How does an antibody grip a surface where charged and oily side chains lie side by side? Covering a charge means replacing the water around it with other partners, while a nonpolar patch calls for a close fit. That is the problem posed by this site on a bacterial glyoxalase.

Here is the target: MLTDSKVMANIPAADLERARRFYADKLGLEPTDENPGGLFYTTAGGTSFHLYETDQAGKAGHTIAQFHVADVRKEVDDLGTKGISFEHYDMPGVTWDGDVAGMGDAGHAAWFKDSEDNILCIDDMVPA

And here is our starting antibody Fv: VH: QITLKESGPTLVKPTQTLTLTCTFSGFSASELVFHVSWIRQPPGKALEWLASIYSFTPNLYNPSLKSRLTVTKDTSKNQVVLTMTNMDPVDTATYYCARLRLQEDRYWGQGTLVTVSS VL: DIQMTQSPSSLSTSVGDRVTITCRASQDIYSYLAWYQQKPGKAPKLLIYDATKLKSGVASRFSGSGSGTDFTFTISSLQPEDVATYFCQQSKSYPLTFGQGTKLEIK

Structure prediction before any mutation:
């Protein structure tokens, strides 16, 4: 049954080596393993994703992965020093303070694109 | 602590089938990202990759030996098994199983010498 | 297949000397290159991974450089315990392939 299974996300890359450099240089993430189709990442938080080569990268038009962090403003500042530009969206119920979206009592979020035009999110809205 | 150990016969006659077992601990055959490889080294010669077994893809085999190699996984025993058919004296080598991650986390078994002779 | 051509095949030099070993890949392997040390009767020991990164616990006299097709392994000051065979290995593409090795000896 799927309720007994483990889940792993697939993040597409048009240029796998460009994506590897972006994730290492900008996000501080190195791959832990490989196969012929791509690179596997396991974070210190214990979750994993597969960065795989495809011509479909950047075409989703929505957030494809989300990183849960303690302090969104701090991460925005750190990522900004590495040259990341942040996205803004016109969404009901969201108050923008610079590059940080306020979600009321739920917390904060920010969005950016990786080198492959995938939309990534950082947030402090940890589910209970 | 991750360890791997090869076991099986140390002497095989030409034309016989070699079966080697890799028993490992410190990681599980049911890991989400599982990767174990077989590598051999003839005496005084370079290492040669034989096969790799993965969770998500078909097993990979060295094309020069593809018809002679099979690798299987026994999840309940934490074992990977290599089978190599039609052994020849040129196949005399030390056989290693290894967990070769992409970064510095690389673990080799101690190796087992297999001699092929009549 | 990606061929790894390693040079020299053997080298004899003195304690304290600088040692340089090269590997050339037949195709672009980016930084997917490792250097191993192997002593007789032992499994290979990883020294350098990702072309230039020193494995934790390995002495700082060992270093790697290069990317693409041309790679260099250096021992800045040879020590007696460094007598071994050294290999490069590429992991860009299957089949995984190894250099033929460099046997390092002390005069």
């Amino acid at each position: 049954m799927l309720t007994d299974s483990k889940v792993m996300a697939n993040i597409p890359a048009a240029d796998l080596e460009r994506a590897r450099r972006f994730y290492a240089d900008k996000l501080g993430l190195e791959p832990t393993d490989e196969n012929p189709g791509g690179l596997f990442y396991t974070t210190a938080g214990g979750t994993s994703f597969h960065l795989y080569e495809t011509d479909q990268a950047g075409k989703a038009g929505h957030t494809i992965a989300q990183f849960h962090v303690a302090d969104v403003r701090k991460e925005v500042d750190d990522l900004g020093t590495k040259g990341i530009s942040f996205e803004h969206y016109d969404m009901p119920g969201v108050t923008w303070d610079g590059d940080v979206a306020g979600m009321g009592d739920a917390g904060h979020a920010a969005w950016f694109k990786d080198s492959e035009d995938n939309i990534l999110c950082i947030d402090d809205m940890v589910p209970a | 602590q991750i360890t791997l150990k090869e076991s099986g016969p140390t002497l095989v006659k030409p034309t016989q089938t070699l079966t080697l077992t890799c028993t490992f601990s410190g990681f599980s055959a049911s890991e989400l990202v599982f990767h174990v490889s077989w590598i051999r080294q003839p005496p005084g010669k370079a290492l040669e990759w034989l096969a790799s077994i993965y969770s998500f893809t078909p097993n990979l085999y060295n094309p020069s030996l593809k018809s002679r190699l099979t690798v299987t996984k026994d999840t309940s025993k934490n074992q990977v098994v290599l089978t190599m058919t039609n052994m020849d004296p040129v196949d005399t080598a030390t056989y290693y199983c290894a967990r070769l991650r992409l970064q510095e986390d690389r673990y080799w078994g101690q190796g087992t010498l297999v001699t092929v002779s009549s | 297949d990606i061929q790894m051509t390693q040079s020299p095949s053997s080298l004899s030099t003195s304690v304290g000397d600088r040692v340089t070993i090269t590997c050339r890949a037949s195709q672009d392997i980016y930084s997917y290159l490792a250097w191993y040390q192997q002593k007789p009767g032992k499994a290979p020991k990883l020294l350098i991974y990702d072309a230039t990164k020193l494995k934790s616990g390995v002495a700082s006299r060992f270093s790697g450089s290069g990317s693409g097709t041309d790679f260099t392994f250096t021992i800045s000051s040879l020590q007696p315990e460094d007598v071994a065979t050294y290999f490069c290995q590429q992991s860009k593409s299957y089949p995984l392939t190894f250099g033929q090795g460099t046997k390092l000896e002390i005069k």

Numbering runs sequentially along each chain, without an antibody numbering scheme. Every structure and outcome we discuss is a computed prediction, untested at the bench. Each design modifies the best so far, which we call the baseline.

## Design 1: heavy-chain 102, light-chain 32

Our model estimates that changing heavy-chain leucine 102 to proline and light-chain tyrosine 32 to leucine greatly diminishes binding. The original leucine rests against the target's Pro31, Asp33 and Glu34, while the tyrosine hydrogen-bonds to its Glu17 and Arg20. The variant cannot be placed reliably. Proline may distort the loop, and leucine lacks tyrosine's hydroxyl, but we cannot apportion blame.

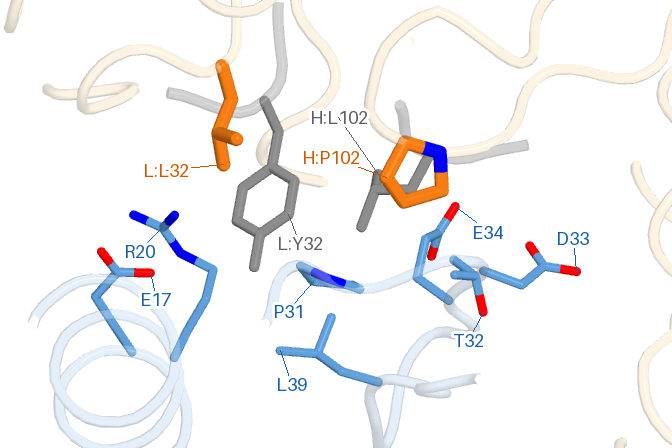
Heavy-chain leucine 102 to proline and light-chain tyrosine 32 to leucine, with old side chains gray, new ones orange, and target residues, including Glu17, Arg20 and Asp33, blue. Dashes in these pictures mark polar contacts in a single prediction; the description keeps to bonds found in a majority of the models.

## Design 2: heavy-chain 30 and 54

Changing heavy-chain serine 30 to aspartate and tyrosine 54 to phenylalanine boosts predicted affinity. Position 30 only grazes the target's Lys6, before and after. The ring at 54 keeps its contact with target Asn35 and adds Pro36. Either better packing or attraction to the lysine could be responsible. Both changes enter the baseline.

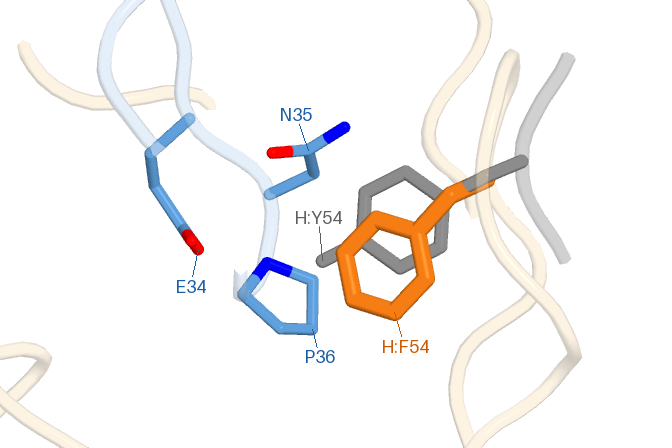
Heavy-chain tyrosine 54 to phenylalanine, beside target Glu34, Asn35 and Pro36.

## Design 3: heavy-chain 32

Heavy-chain leucine 32 to valine yields a binder predicted to be roughly equivalent to the baseline. Leucine touches the target's Lys6 and Met8, whereas the shorter valine reaches only Lys6, so this methionine contact seems dispensable. Leucine stays.

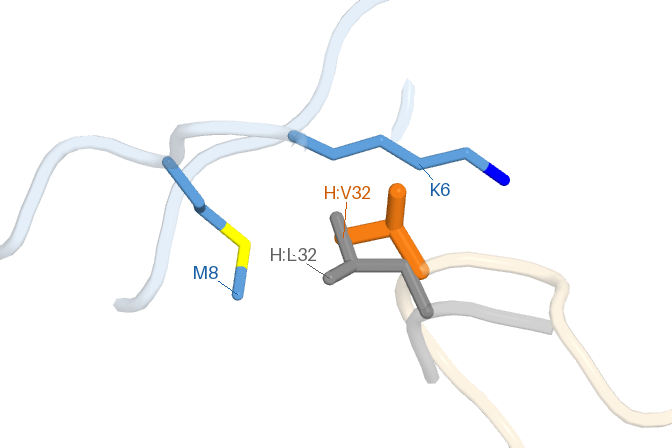
Heavy-chain leucine 32 to valine, near target Lys6 and Met8.

## Design 4: position 30 of each chain

With heavy-chain aspartate 30 changed to glutamate and light-chain tyrosine 30 to leucine, the antibody is expected to perform on a par with the baseline. The glutamate's backbone hydrogen-bonds to the target's Lys6, and leucine takes over tyrosine's contact with target Glu17. Neither change is carried forward.

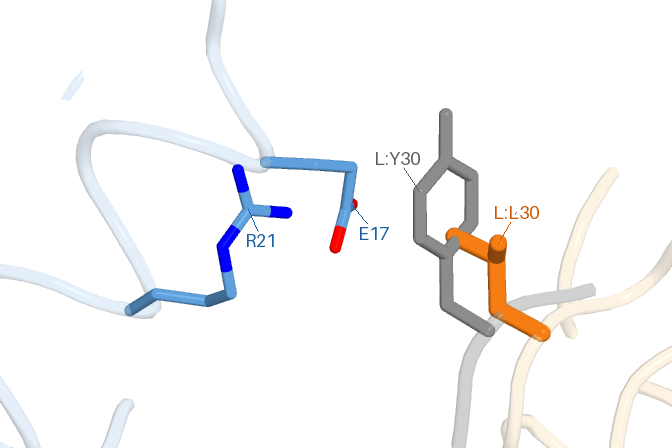
Light-chain tyrosine 30 to leucine, near target Glu17 and Arg21.

## Design 5: heavy-chain 33

Relative to the baseline, heavy-chain valine 33 to isoleucine strengthens the modelled association. This CDR-H1 residue already lies against the target's Asp33 and Phe40, and with an extra carbon it reaches Met8 too. It probably fills a little more of the nonpolar patch, and it joins the baseline.

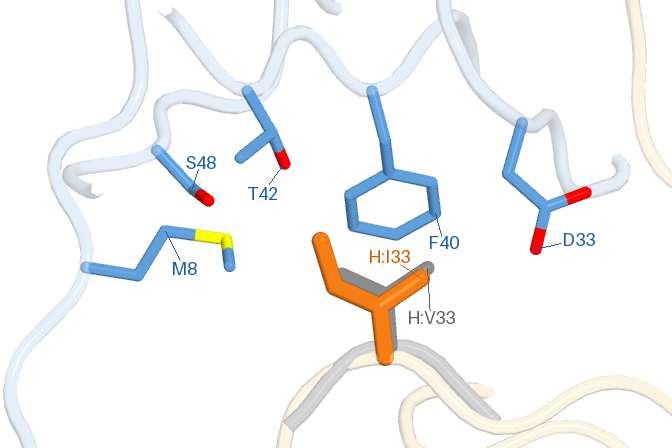
Heavy-chain valine 33 to isoleucine, among target Met8, Asp33 and Phe40.

## Design 6: heavy-chain 103

We estimate from the model that heavy-chain glutamine 103 to threonine diminishes binding. Glutamine extends from CDR-H3 to hydrogen-bond with the backbone of target Pro31. Threonine, apparently too short for that, settles against target Thr32, and heavy-chain Thr57 loses touch with target Asn35. We keep glutamine.

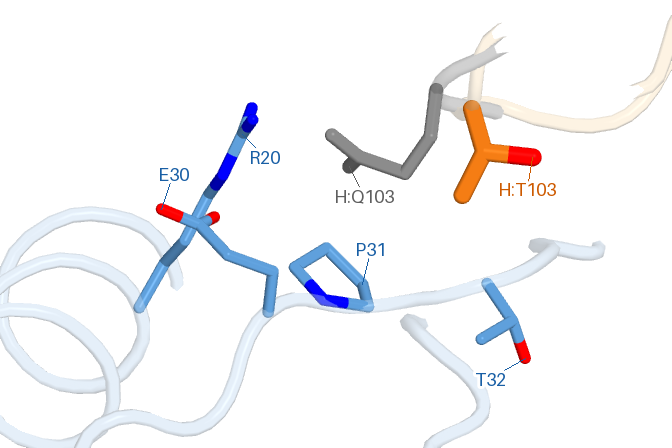
Heavy-chain glutamine 103 to threonine, beside target Pro31 and Thr32.

## Design 7: heavy-chain 35

The heavy-chain histidine 35 to lysine change leaves predicted affinity about the same. Histidine touches and hydrogen-bonds to the target's Asp33. Lysine forms salt bridges with Asp33 and Glu34 and bonds to the latter's backbone. Why no gain? Perhaps the cost of stripping water from lysine offsets the attraction. Histidine remains.

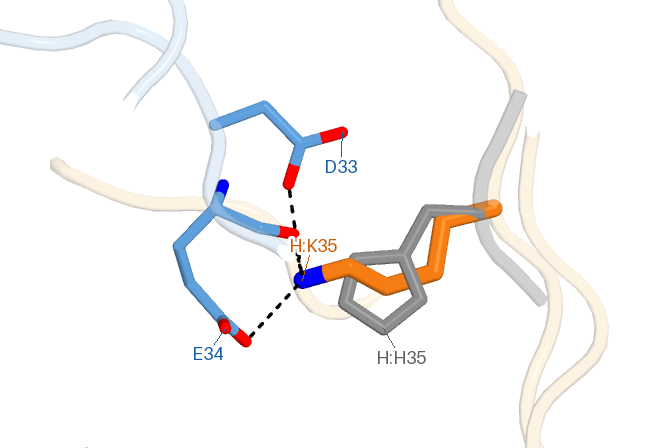
Heavy-chain histidine 35 to lysine, with target Asp33 and Glu34.

## Design 8: light-chain 30

Light-chain tyrosine 30 to glycine, applied to this antibody, yields a binder computed to match the baseline. The ring's contact with target Glu17 disappears, while light-chain Lys92 gains a salt bridge to that glutamate, possibly compensating. The baseline keeps tyrosine.

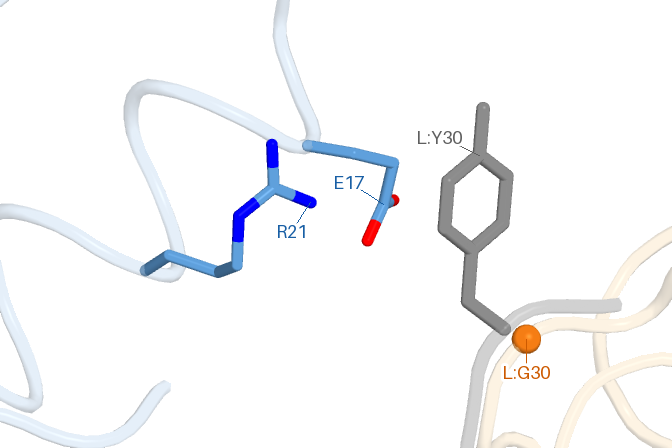
Light-chain tyrosine 30 to glycine, near target Glu17 and Arg21.

## Design 9: heavy-chain 35

Against the target, the heavy-chain histidine 35 to serine form is predicted to perform far worse than the baseline. Serine loses the hydrogen bond to target Asp33 and finds no lasting contact. Histidine and lysine both reach that carboxylate, which suggests the position needs a donor long enough to get there. Histidine stays.

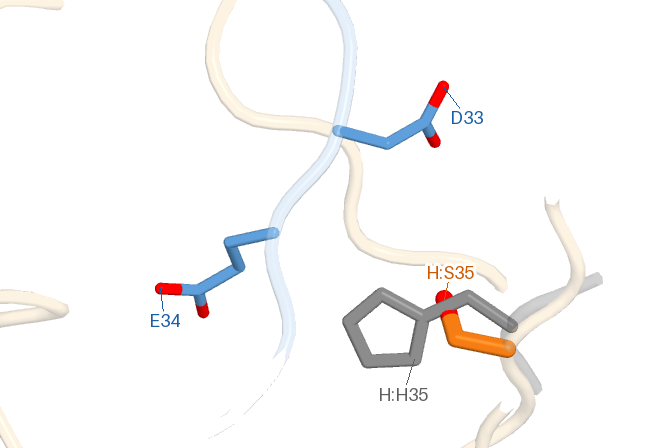
Heavy-chain histidine 35 to serine, with target Asp33 and Glu34.

## Design 10: heavy-chain 32

Compared with the baseline, heavy-chain leucine 32 to isoleucine leaves the modelled association essentially unaltered. Isoleucine holds the target's Lys6 and Met8 and adds Val7. As with valine, the exact aliphatic shape seems to matter little, and leucine is retained.

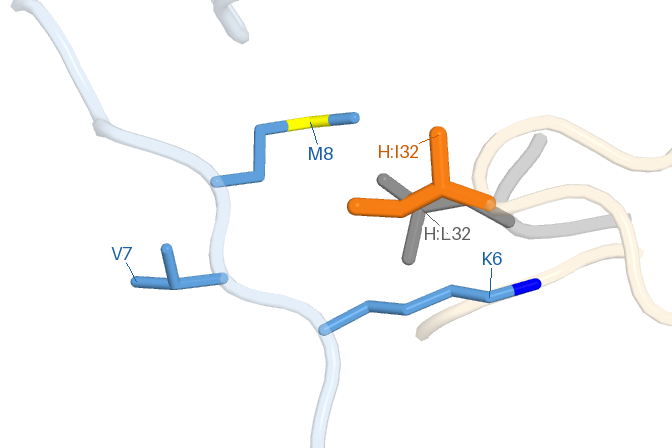
Heavy-chain leucine 32 to isoleucine, alongside target Lys6, Val7 and Met8.

## Design 11: heavy-chain 33 and 60

Our model estimates that heavy-chain isoleucine 33 to phenylalanine, together with heavy-chain leucine 60 to asparagine, reduces binding. The ring adds contacts with target Tyr41 and Ser48, but asparagine gives up leucine's hold on target Pro36, and heavy-chain His35 no longer nestles against target Asp33. Crowding, the missing leucine or both may be at fault. Neither change is kept.

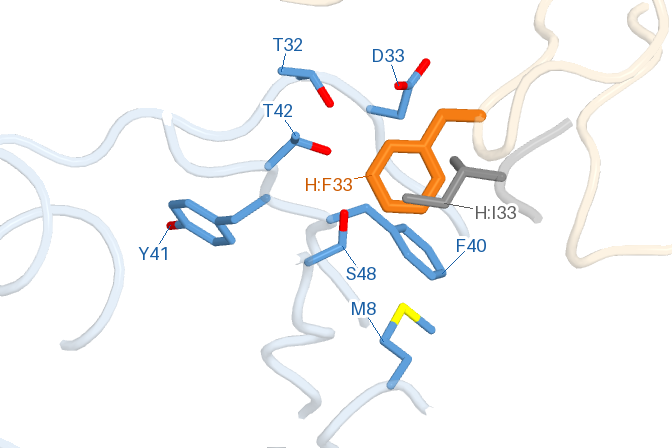
Heavy-chain isoleucine 33 to phenylalanine, among target Met8, Phe40, Tyr41 and Ser48.

## Design 12: heavy-chain 54

The heavy-chain phenylalanine 54 to histidine change raises predicted affinity. Phenylalanine, in CDR-H2, leans on the target's Asn35 and Pro36. Histidine lies against Asn35 and Phe40 and hydrogen-bonds to Asp33 and the Glu34 backbone. Its compact ring plausibly places polar atoms where neither phenylalanine nor tyrosine can. This becomes the baseline.

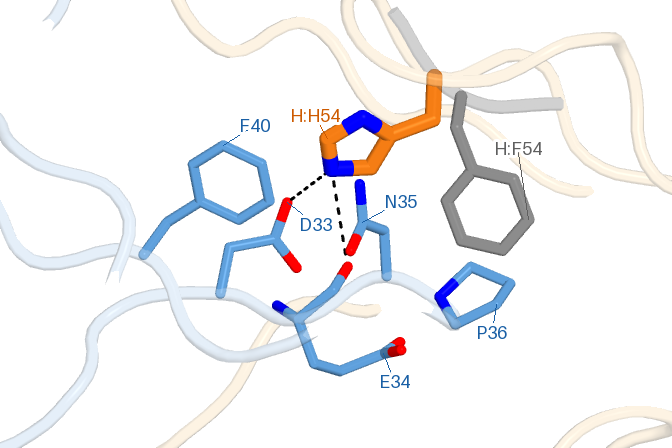
Heavy-chain phenylalanine 54 to histidine, with target Asp33, Glu34, Asn35 and Phe40.

## Design 13: heavy-chain 31, light-chain 50

Heavy-chain glutamate 31 to arginine and light-chain aspartate 50 to phenylalanine, applied together, yield a much looser predicted binder. Arginine loses glutamate's glancing contact with target Lys6, and may repel it. Phenylalanine trades a salt bridge with target Arg20 for contact with Pro31. Heavy-chain His54 also loses its bond to target Asp33. We cannot separate these effects, and both changes are dropped.

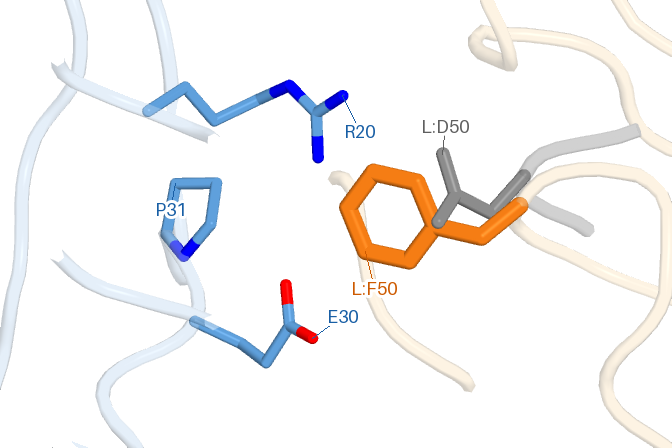
Light-chain aspartate 50 to phenylalanine, near target Arg20, Glu30 and Pro31.

## Design 14: heavy-chain 31

The heavy-chain glutamate 31 to aspartate form is expected to perform worse than the baseline. Both residues merely brush the target's Lys6, so local contacts do not explain this. Heavy-chain His54 loses its hold on target Asp33 and Phe40, hinting at an indirect effect. Glutamate stays.

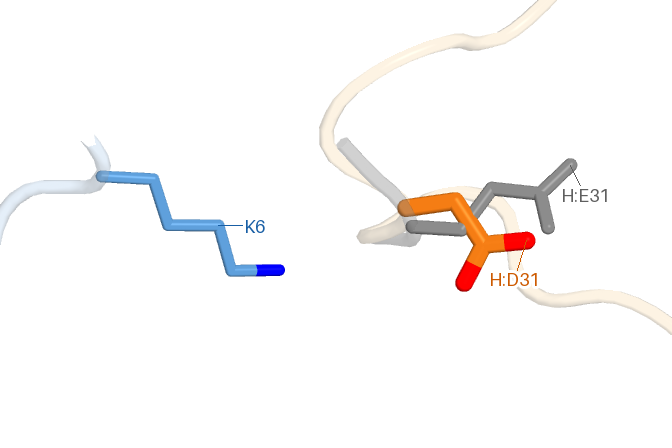
Heavy-chain glutamate 31 to aspartate, near target Lys6.

## The whole interface

Design 12 ranks best overall: VH: QITLKESGPTLVKPTQTLTLTCTFSGFSADELIFHVSWIRQPPGKALEWLASIHSFTPNLYNPSLKSRLTVTKDTSKNQVVLTMTNMDPVDTATYYCARLRLQEDRYWGQGTLVTVSS VL: DIQMTQSPSSLSTSVGDRVTITCRASQDIYSYLAWYQQKPGKAPKLLIYDATKLKSGVASRFSGSGSGTDFTFTISSLQPEDVATYFCQQSKSYPLTFGQGTKLEIK

It carries heavy-chain serine 30 to aspartate, valine 33 to isoleucine and tyrosine 54 to histidine. It is predicted to bind far better than the start, with a confidently modelled interface.

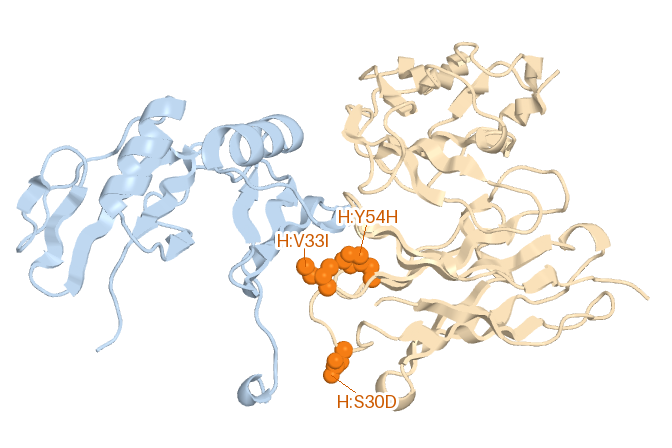
The final complex, with the target pale blue, the antibody pale orange, and side chains that differ from the start as orange spheres.

So what does this target want? The predictions favor surrounding its Asp33 with polar partners: histidine or lysine at heavy-chain 35 and histidine at heavy-chain 54, alongside heavy-chain Arg101, which is never varied here. They favor isoleucine at heavy-chain 33 against target Met8 and Phe40, glutamine at heavy-chain 103 to reach the target's backbone, and glutamate at heavy-chain 31. Heavy-chain 32 accepts several aliphatic shapes, and light-chain 30 is forgiving.

They discourage short side chains at heavy-chain 35 and 103. On the evidence of paired changes only, they also favor avoiding a bulky ring at heavy-chain 33, keeping heavy-chain Leu60 and Leu102 for packing, and preserving light-chain Tyr32 and Asp50 as polar partners for the target's Arg20.